The binder covers a largely nonpolar surface on a Knr4/Smi1-like domain-containing protein from Actinomycetes, made up of one face of a helix and several neighbouring loops. It is a 65-residue minibinder that meets this surface mainly through its third helix, with some help from its first. All the structures and outcomes here come from computational prediction, and none has been measured in an experiment.

Target sequence: MEIARAWDVIDRVLHDRVPAVARTLRGPASEAGIDRLAEAVGRELPEEFAASLRIHDGQDNPTSLLDLFDHQTLMSAEAMIEHSAMRVDALGDDLEDVADWMEPEKVRPIMNCRGWLQFTQAEASGFALDLEPLPAGDYGQVIHLPVDGLTPAPEYASYAAWLSDLAERFEAGAFRVEDGDGIWLER

Starting binder sequence: GVPEMVEKVKKAAKSGSIEKVEEVIKELEEVIREYEEKGLTGTNDYIIYKMLLNYLRYVLRELKK

Predicted complex (target, then binder):
């Protein structure tokens, strides 16, 4: 699904069913803001991700109560830059494997790198674009950060695949709204 | 602190030793519990310790394959 179409679906469903969450969606990121994000990451942003930022620059959700899905707040470009800087400062940006005895296929077995751009946040976790995949992976594949106790595999092959899945679930009514928790996705 | 724990995690992960990884996991769990008991879960240090713990749990699962 194209990014603009996915957002049209999401916007419509949120305005009709969950207007409190709809009101948290920010307007478009500026081109300067997108440029600053690309510079902070040091990698080329996928065109579909930049297209998404030009529609909504994340959520304004300071209480973390009006989450877009599953406790996740969609981060603004500024929030993404700040969070990436915190991770790089504390954990580094080293692509050399600290666990080189592991043989993963798609996601590097490292603690952190600048090429992992987290774009949603749920407390200490979130989805990230992987702009430094292993050869069997896809540039811009969506992963969870921090890499938890499961084998890190991409949740989605791309940002567009993630946003399309969200739009499809919203359109199908495959979600519930719980007091104080925002939106929960169902299967 | 955080820098010392990061170095412990790197060393444990590189070692490939289940015992060394489990030892550092226990240290992380203790620090995290202290932060939770003190209401410090909104700090950057807490977030980093959680990231380190989850990374080592991934490493441990790979070692036990």
């Amino acid at each position: 699904m194209e990014i603009a179409r996915a957002w049209d679906v999401i916007d419509r469903v949120l305005h009709d069913r969950v207007p409190a969450v709809a009101r948290t969606l920010r307007g478009p990121a500026s081109e300067a803001g997108i440029d600053r994000l690309a510079e902070a990451v040091g990698r080329e942003l996928p065109e579909e991700f930049a297209a998404s930022l030009r529609i909504h620059d994340g959520q304004d959700n300071p209480t973390s109560l009006l989450d877009l899905f599953d406790h996740q707040t969609l981060m603004s470009a500024e929030a993404m830059i700040e969070h990436s800087a915190m991770r790089v400062d504390a954990l580094g940006d080293d692509l050399e494997d600290v666990a080189d005895w592991m043989e993963p296929e798609k996601v590097r077995p490292i603690m952190n790198c600048r090429g992992w751009l987290q774009f949603t946040q749920a407390e200490a976790s979130g989805f990230a674009l992987d702009l430094e995949p292993l050869p069997a992976g896809d540039y811009g594949q969506v992963i969870h950060l921090p890499v938890d106790g499961l084998t890190p595999a991409p949740e989605y092959a791309s940002y567009a695949a993630w946003l399309s899945d969200l739009a499809e679930r919203f359109e199908a009514g495959a979600f519930r709204v719980e007091d104080g928790d925002g939106i929960w996705l169902e299967r | 602190g955080v820098p010392e724990m990061v170095e412990k995690v790197k060393k444990a992960a590189k070692s490939g030793s289940i015992e060394k990884v489990e030892e550092v996991i226990k240290e992380l769990e203790e620090v995290i519990r202290e932060y939770e008991e003190k209401g410090l879960t909104g700090t950057n240090d807490y977030i980093i310790y959680k990231m380190l713990l989850n990374y080592l749990r991934y490493v441990l699962r790979e070692l036990k394959k």

Each variant is made from the running best and compared with it, beginning with the starting design.

Binder K10, in the first helix, lies against target M111. What happens when K10F puts an aromatic ring there? The substitution is predicted to be harmful, and K10 stays. Phenylalanine touches the same methionine and finds no new partner. The contacts do not explain the loss, though lysine may suit a partly exposed site because its carbon chain can rest on methionine while its charged tip stays in water.

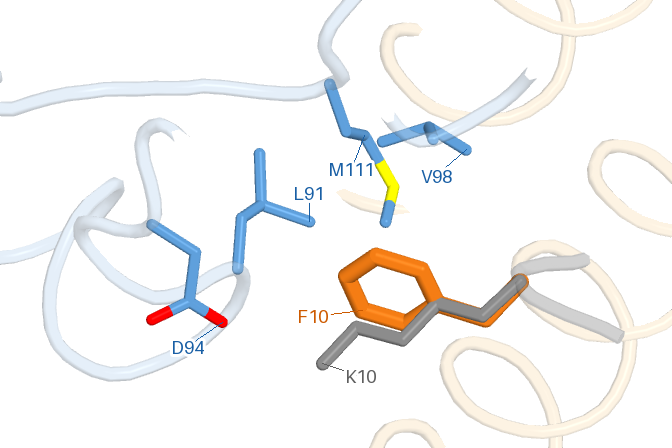
K10F near target L91, D94, V98 and M111, with the old side chain gray, the new one orange and the target's residues blue. Throughout, dashed lines are the polar contacts of just the one model drawn; the text goes by what most predictions agree on, which may be fewer bonds.

Binder G16 sits in a loop and only grazes target W101. How does G16R fare? It comes out ahead in the prediction and becomes the running best. Arginine lies against W101, while binder Y58 trades its contact with target T151 for one with G149. The likely benefit is that a long side chain can cover part of a tryptophan ring that glycine, having no side chain, can hardly reach.

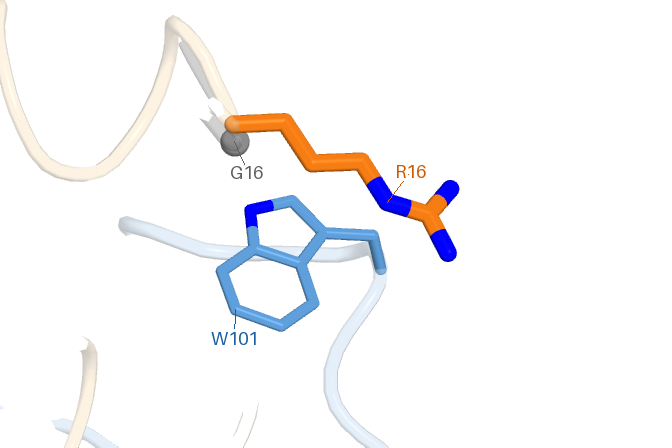
G16R beside target W101.

In the third helix, binder N44 rests on target M86. Does N44D, which adds a negative charge with little change in shape, make a difference? The substitution is predicted to be harmless but brings no gain, so N44 remains. Aspartate keeps the contact with M86, which suggests that this contact does not depend on the amide group.

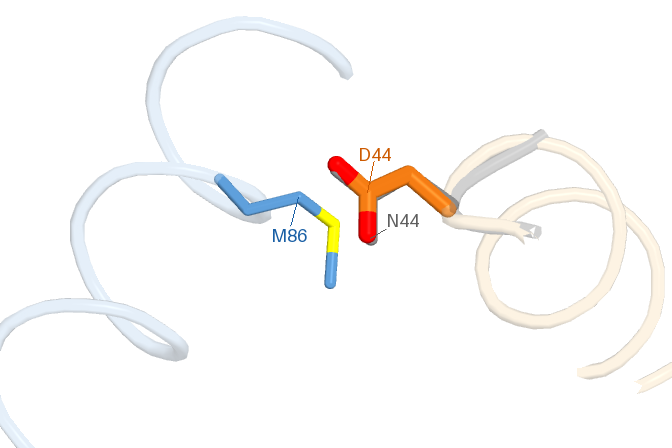
N44D beside target M86.

Binder V6, in the first helix, makes only glancing contact with target A90, L91 and M111. What follows from shortening it with V6A? The variant is expected to be a much weaker binder and is dropped. Alanine brushes only A90, and binder Y58 loses its contact with target G149. Such small changes hardly account for so large an effect. Valine may fill space where the binder's helices meet the target, helping to hold the interface in position.

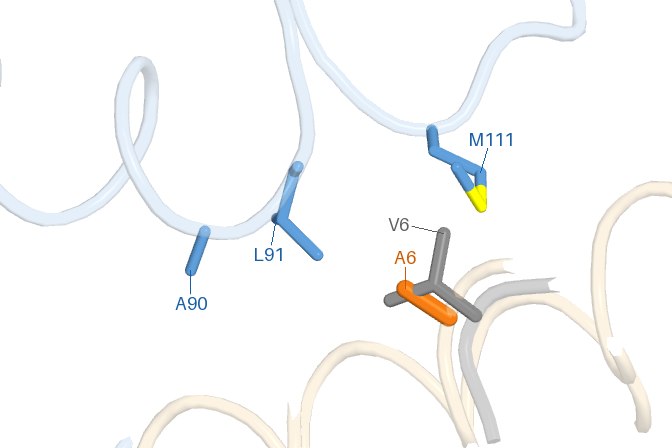
V6A with target A90, L91 and M111.

Binder L52, in the third helix, sits against target L91. Does it matter if L52I moves the branch of the side chain closer to the backbone? The two designs come out about level in the prediction, and leucine is kept. Isoleucine only skims L91 and M111, but binder V6 now settles against L91. One nonpolar neighbour seems to make up for what the other gives away.

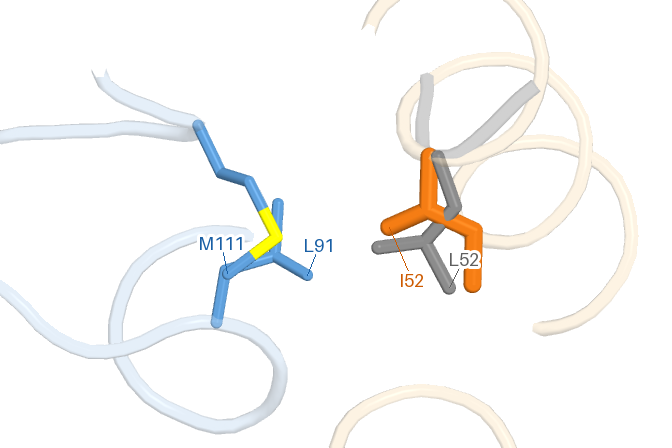
L52I with target L91 and M111.

Farther along that helix, binder V59 touches target W101 and M102. What does the longer, polar side chain of V59Q do here? It is predicted to destabilize the complex, so V59 stays. Glutamine keeps W101 but loses M102. Binder Y55, Y58 and R61 also lose their contacts with target I110, P152 and G149, respectively. Salt bridges form from binder R16 to target D100 and from binder K50 to target E123, and binder M51 reaches target A124, but these gains evidently fall short. Glutamine probably fits poorly in this nonpolar spot and shifts the helix.

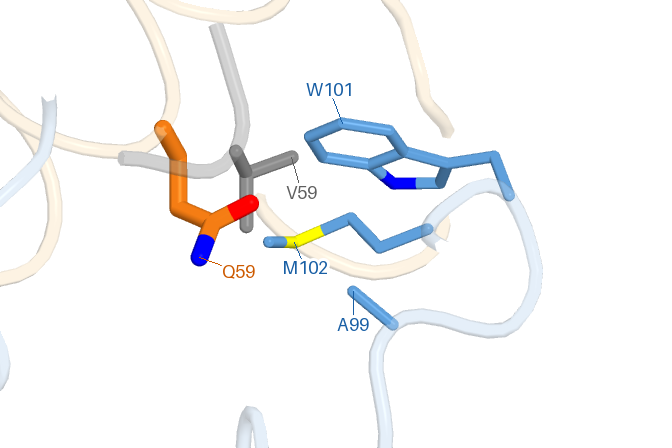
V59Q with target A99, W101 and M102.

Binder M51, in the middle of the third helix, contacts target R87, L91 and P146. What is the effect of making it shorter and branched with M51I? The substitution is predicted to be helpful and joins G16R in the running best. Isoleucine has the same partners, so the contacts alone do not explain the gain. With fewer rotatable bonds than methionine, it may fill the space while giving up less freedom on binding.

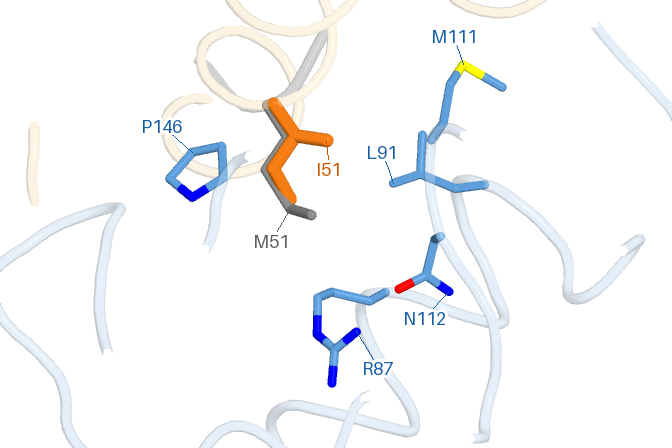
M51I among target R87, L91, M111, N112 and P146.

Near the end of the third helix, binder R61 lies along target G149 and L150. What happens when R61L removes its charge? The prediction is essentially unchanged, and R61 is retained. Leucine touches the same residues, suggesting that arginine's carbon chain supplies the useful contact and that its charge adds little here.

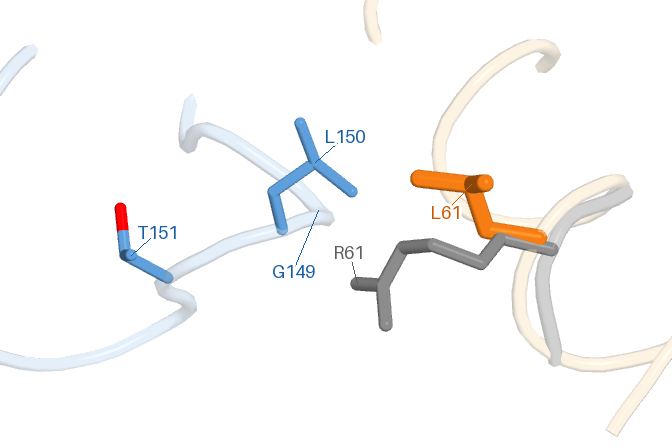
R61L with target G149, L150 and T151.

Binder Y58 reaches from the third helix to target M102, P109, V147 and G149. How does the design respond to Y58V, which replaces the ring with a small nonpolar group? It comes out far behind in the prediction and is set aside. Valine loses all of those partners and touches D148 instead. Binder I51 loses target R87 and P146, and binder K14 loses target V98. Binder L52 gains target M111, and salt bridges link binder K50 and R61 to target E123 and D148, without rescuing the variant. Valine is probably too short to fill the space between the target's loops, so the binder sits differently.

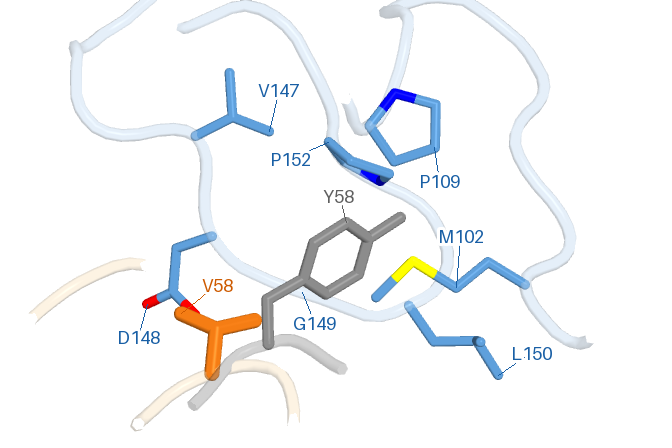
Y58V with target M102, P109, V147, D148, G149, L150 and P152.

With tyrosine still at binder position 58, against target M102, P109, V147 and G149, what does the larger ring system of Y58W do? It is predicted to stabilize the complex, and the running best becomes G16R+M51I+Y58W. Tryptophan keeps tyrosine's partners and adds P104, V107, R108 and P152. Its broad, flat indole probably fills this pocket more completely, and the proline, valine and methionine side chains offer good surfaces for an aromatic ring.

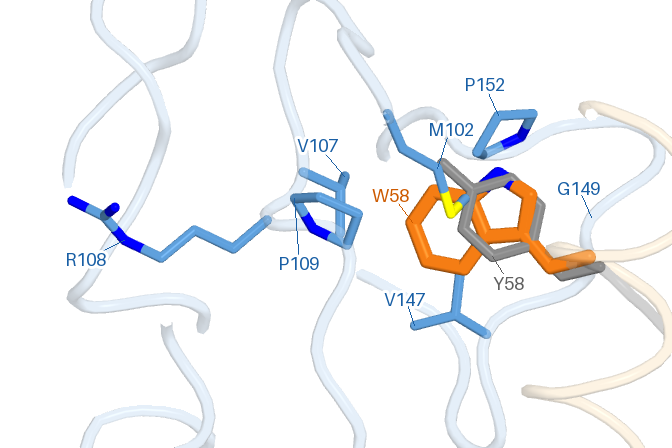
Y58W with target M102, V107, R108, P109, V147, G149 and P152.

Next to the new tryptophan, binder V59 still touches target W101 and M102. What comes of V59L, which adds a carbon while staying nonpolar? The substitution is predicted to be very harmful, and valine is kept. Leucine contacts the same residues, but binder W58 loses target P104, V107 and R108, even as binder R61 gains a salt bridge to target D148. Since both glutamine and leucine do worse than valine, size or shape seems to matter beyond polarity. A longer side chain may prop the helix away from the target and unseat the ring at position 58.

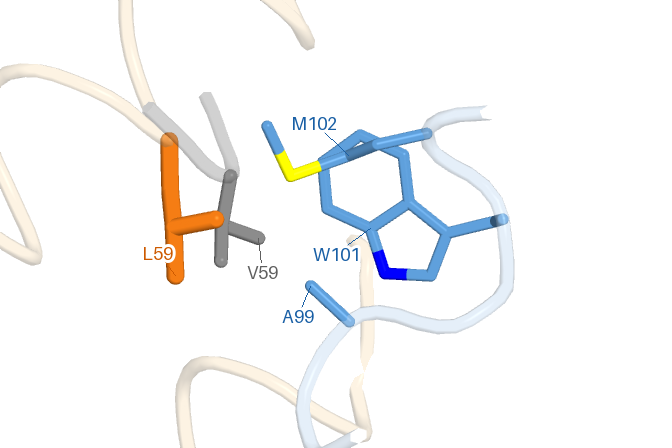
V59L with target A99, W101 and M102.

Binder P3, at the start of the first helix, has no consistent contact with the target. Does P3E change anything? It is predicted to be neutral, and P3 stays. Glutamate finds no regular partner either. Both residues are generally comfortable in the first turn of a helix, so the swap probably leaves the fold and interface undisturbed.

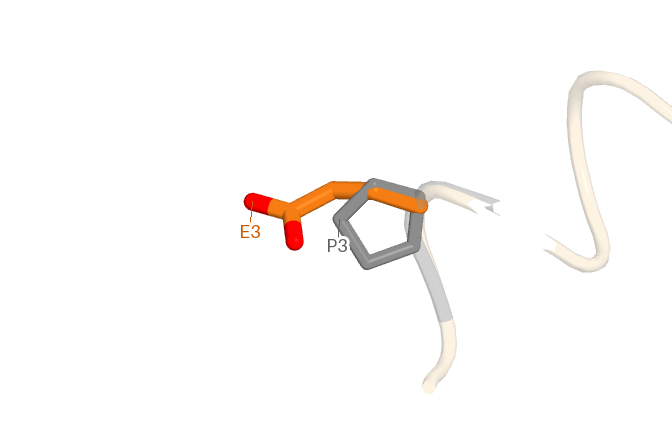
P3E, with no target residue close enough to be drawn.

Binder W58 is surrounded by target M102, P104, V107, R108, P109, V147, G149 and P152. How does the long, charged side chain of W58R compare? The variant is expected to be a weaker binder, so tryptophan remains. Arginine forms hydrogen bonds to the backbone of V107 and R108 and still touches P109, V147, G149 and P152, but it loses M102 and P104. The hydrogen bonds apparently do not repay the lost ring surface and the cost of partly burying a charge. Together with the valine and tyrosine results, this points to a pocket that prefers broad aromatic bulk.

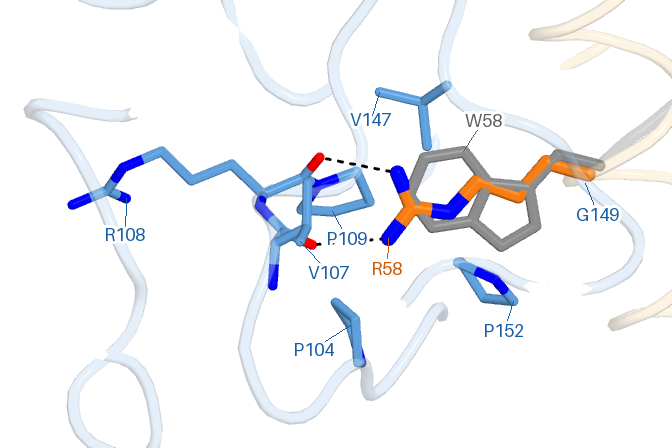
W58R with target P104, V107, R108, P109, V147, G149 and P152.

Back in the binder's loop, R16 leans on target W101. What does the uncharged R16Q do? It comes out neither ahead nor behind in the prediction, and R16 is kept. Glutamine also rests on W101, and binder Y55 makes added contact with target P109. Arginine's earlier advantage over glycine therefore seems to come from having a side chain that reaches the ring, with no need for a positive charge.

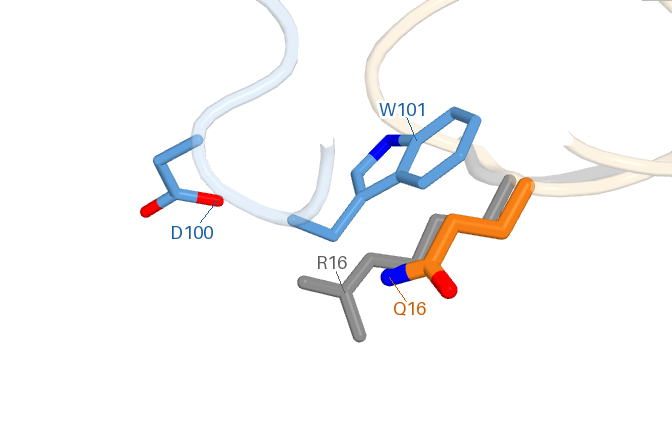
R16Q with target D100 and W101.

Binder A13, in the first helix, lightly brushes target V98 and W101. What does the extra bulk of A13V bring? The variant is expected to bind about as well as the running best, which keeps A13. Valine sits against V98 and A99, and binder Y55 again picks up target P109. The added contact may be too peripheral to matter, or it may be offset by valine's lower preference for a helix.

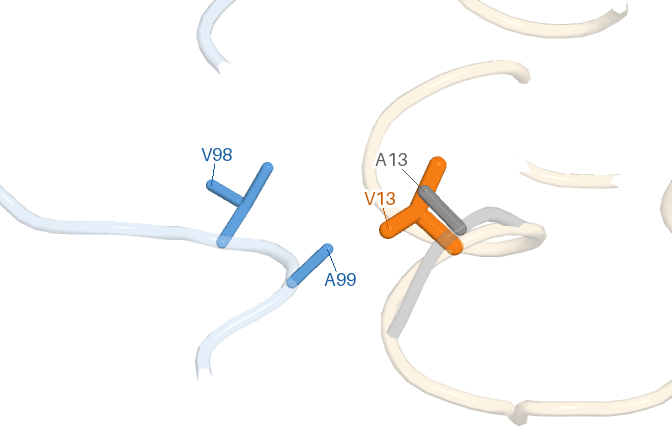
A13V with target V98 and A99.

Binder K50, in the third helix, touches target A124. What happens when K50E reverses its charge? The substitution is predicted to be harmless, with no advantage, and K50 stays. Glutamate keeps the contact with A124, and binder Y55 once more gains contact with target P109. Although target E123 is nearby, the position seems indifferent to the sign of the charge, perhaps because only the carbon part of the side chain matters.

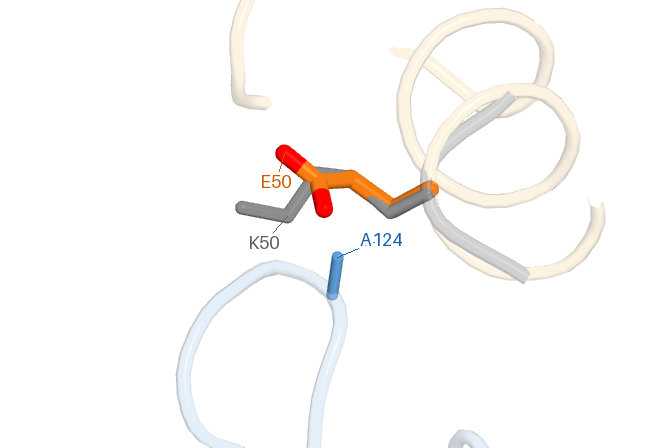
K50E beside target A124.

The best design overall is G16R+M51I+Y58W. It comes out far ahead of the starting design in the prediction, and its interface is modelled with confidence.

Final binder sequence: GVPEMVEKVKKAAKSRSIEKVEEVIKELEEVIREYEEKGLTGTNDYIIYKILLNYLRWVLRELKK

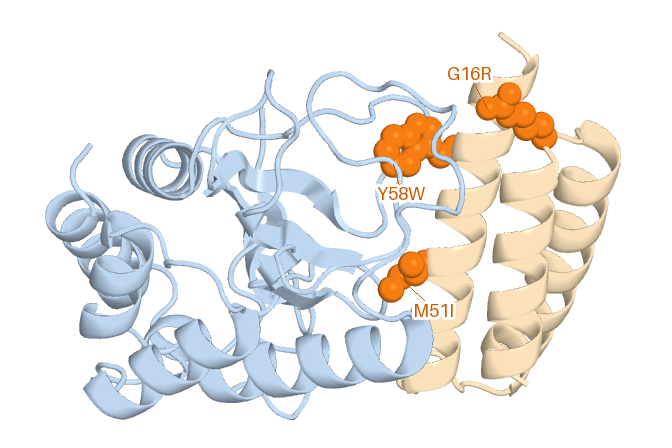
The final complex, with the target pale blue, the binder pale orange and the side chains that differ from the start shown as orange spheres.

Against this target, the predictions favor a closely fitted, mostly nonpolar face on the binder's third helix. They call for a large aromatic at binder position 58, with tryptophan the best of those tried, between the target loops bearing P109 and V147. Beside it they favor a compact valine at 59, against target W101 and M102, and farther back an isoleucine at 51, against target R87, L91 and P146. Binder I47, I48 and Y55 also carry the modelled interface, with Y55 hydrogen-bonded to the backbone of target P109, but they were never varied. Outside this helix, the predictions favor keeping V6 and K10 and giving position 16 a side chain, such as arginine or glutamine, that reaches target W101.

Binder positions 3, 13, 44, 50, 52 and 61 tolerate the substitutions tried. The changes to avoid, as far as the predictions show, are shrinking position 6, putting phenylalanine at 10, lengthening 59, and replacing the ring at 58 with a small or charged side chain. New salt bridges and hydrogen bonds do not make up for lost nonpolar fit in any of these modelled variants.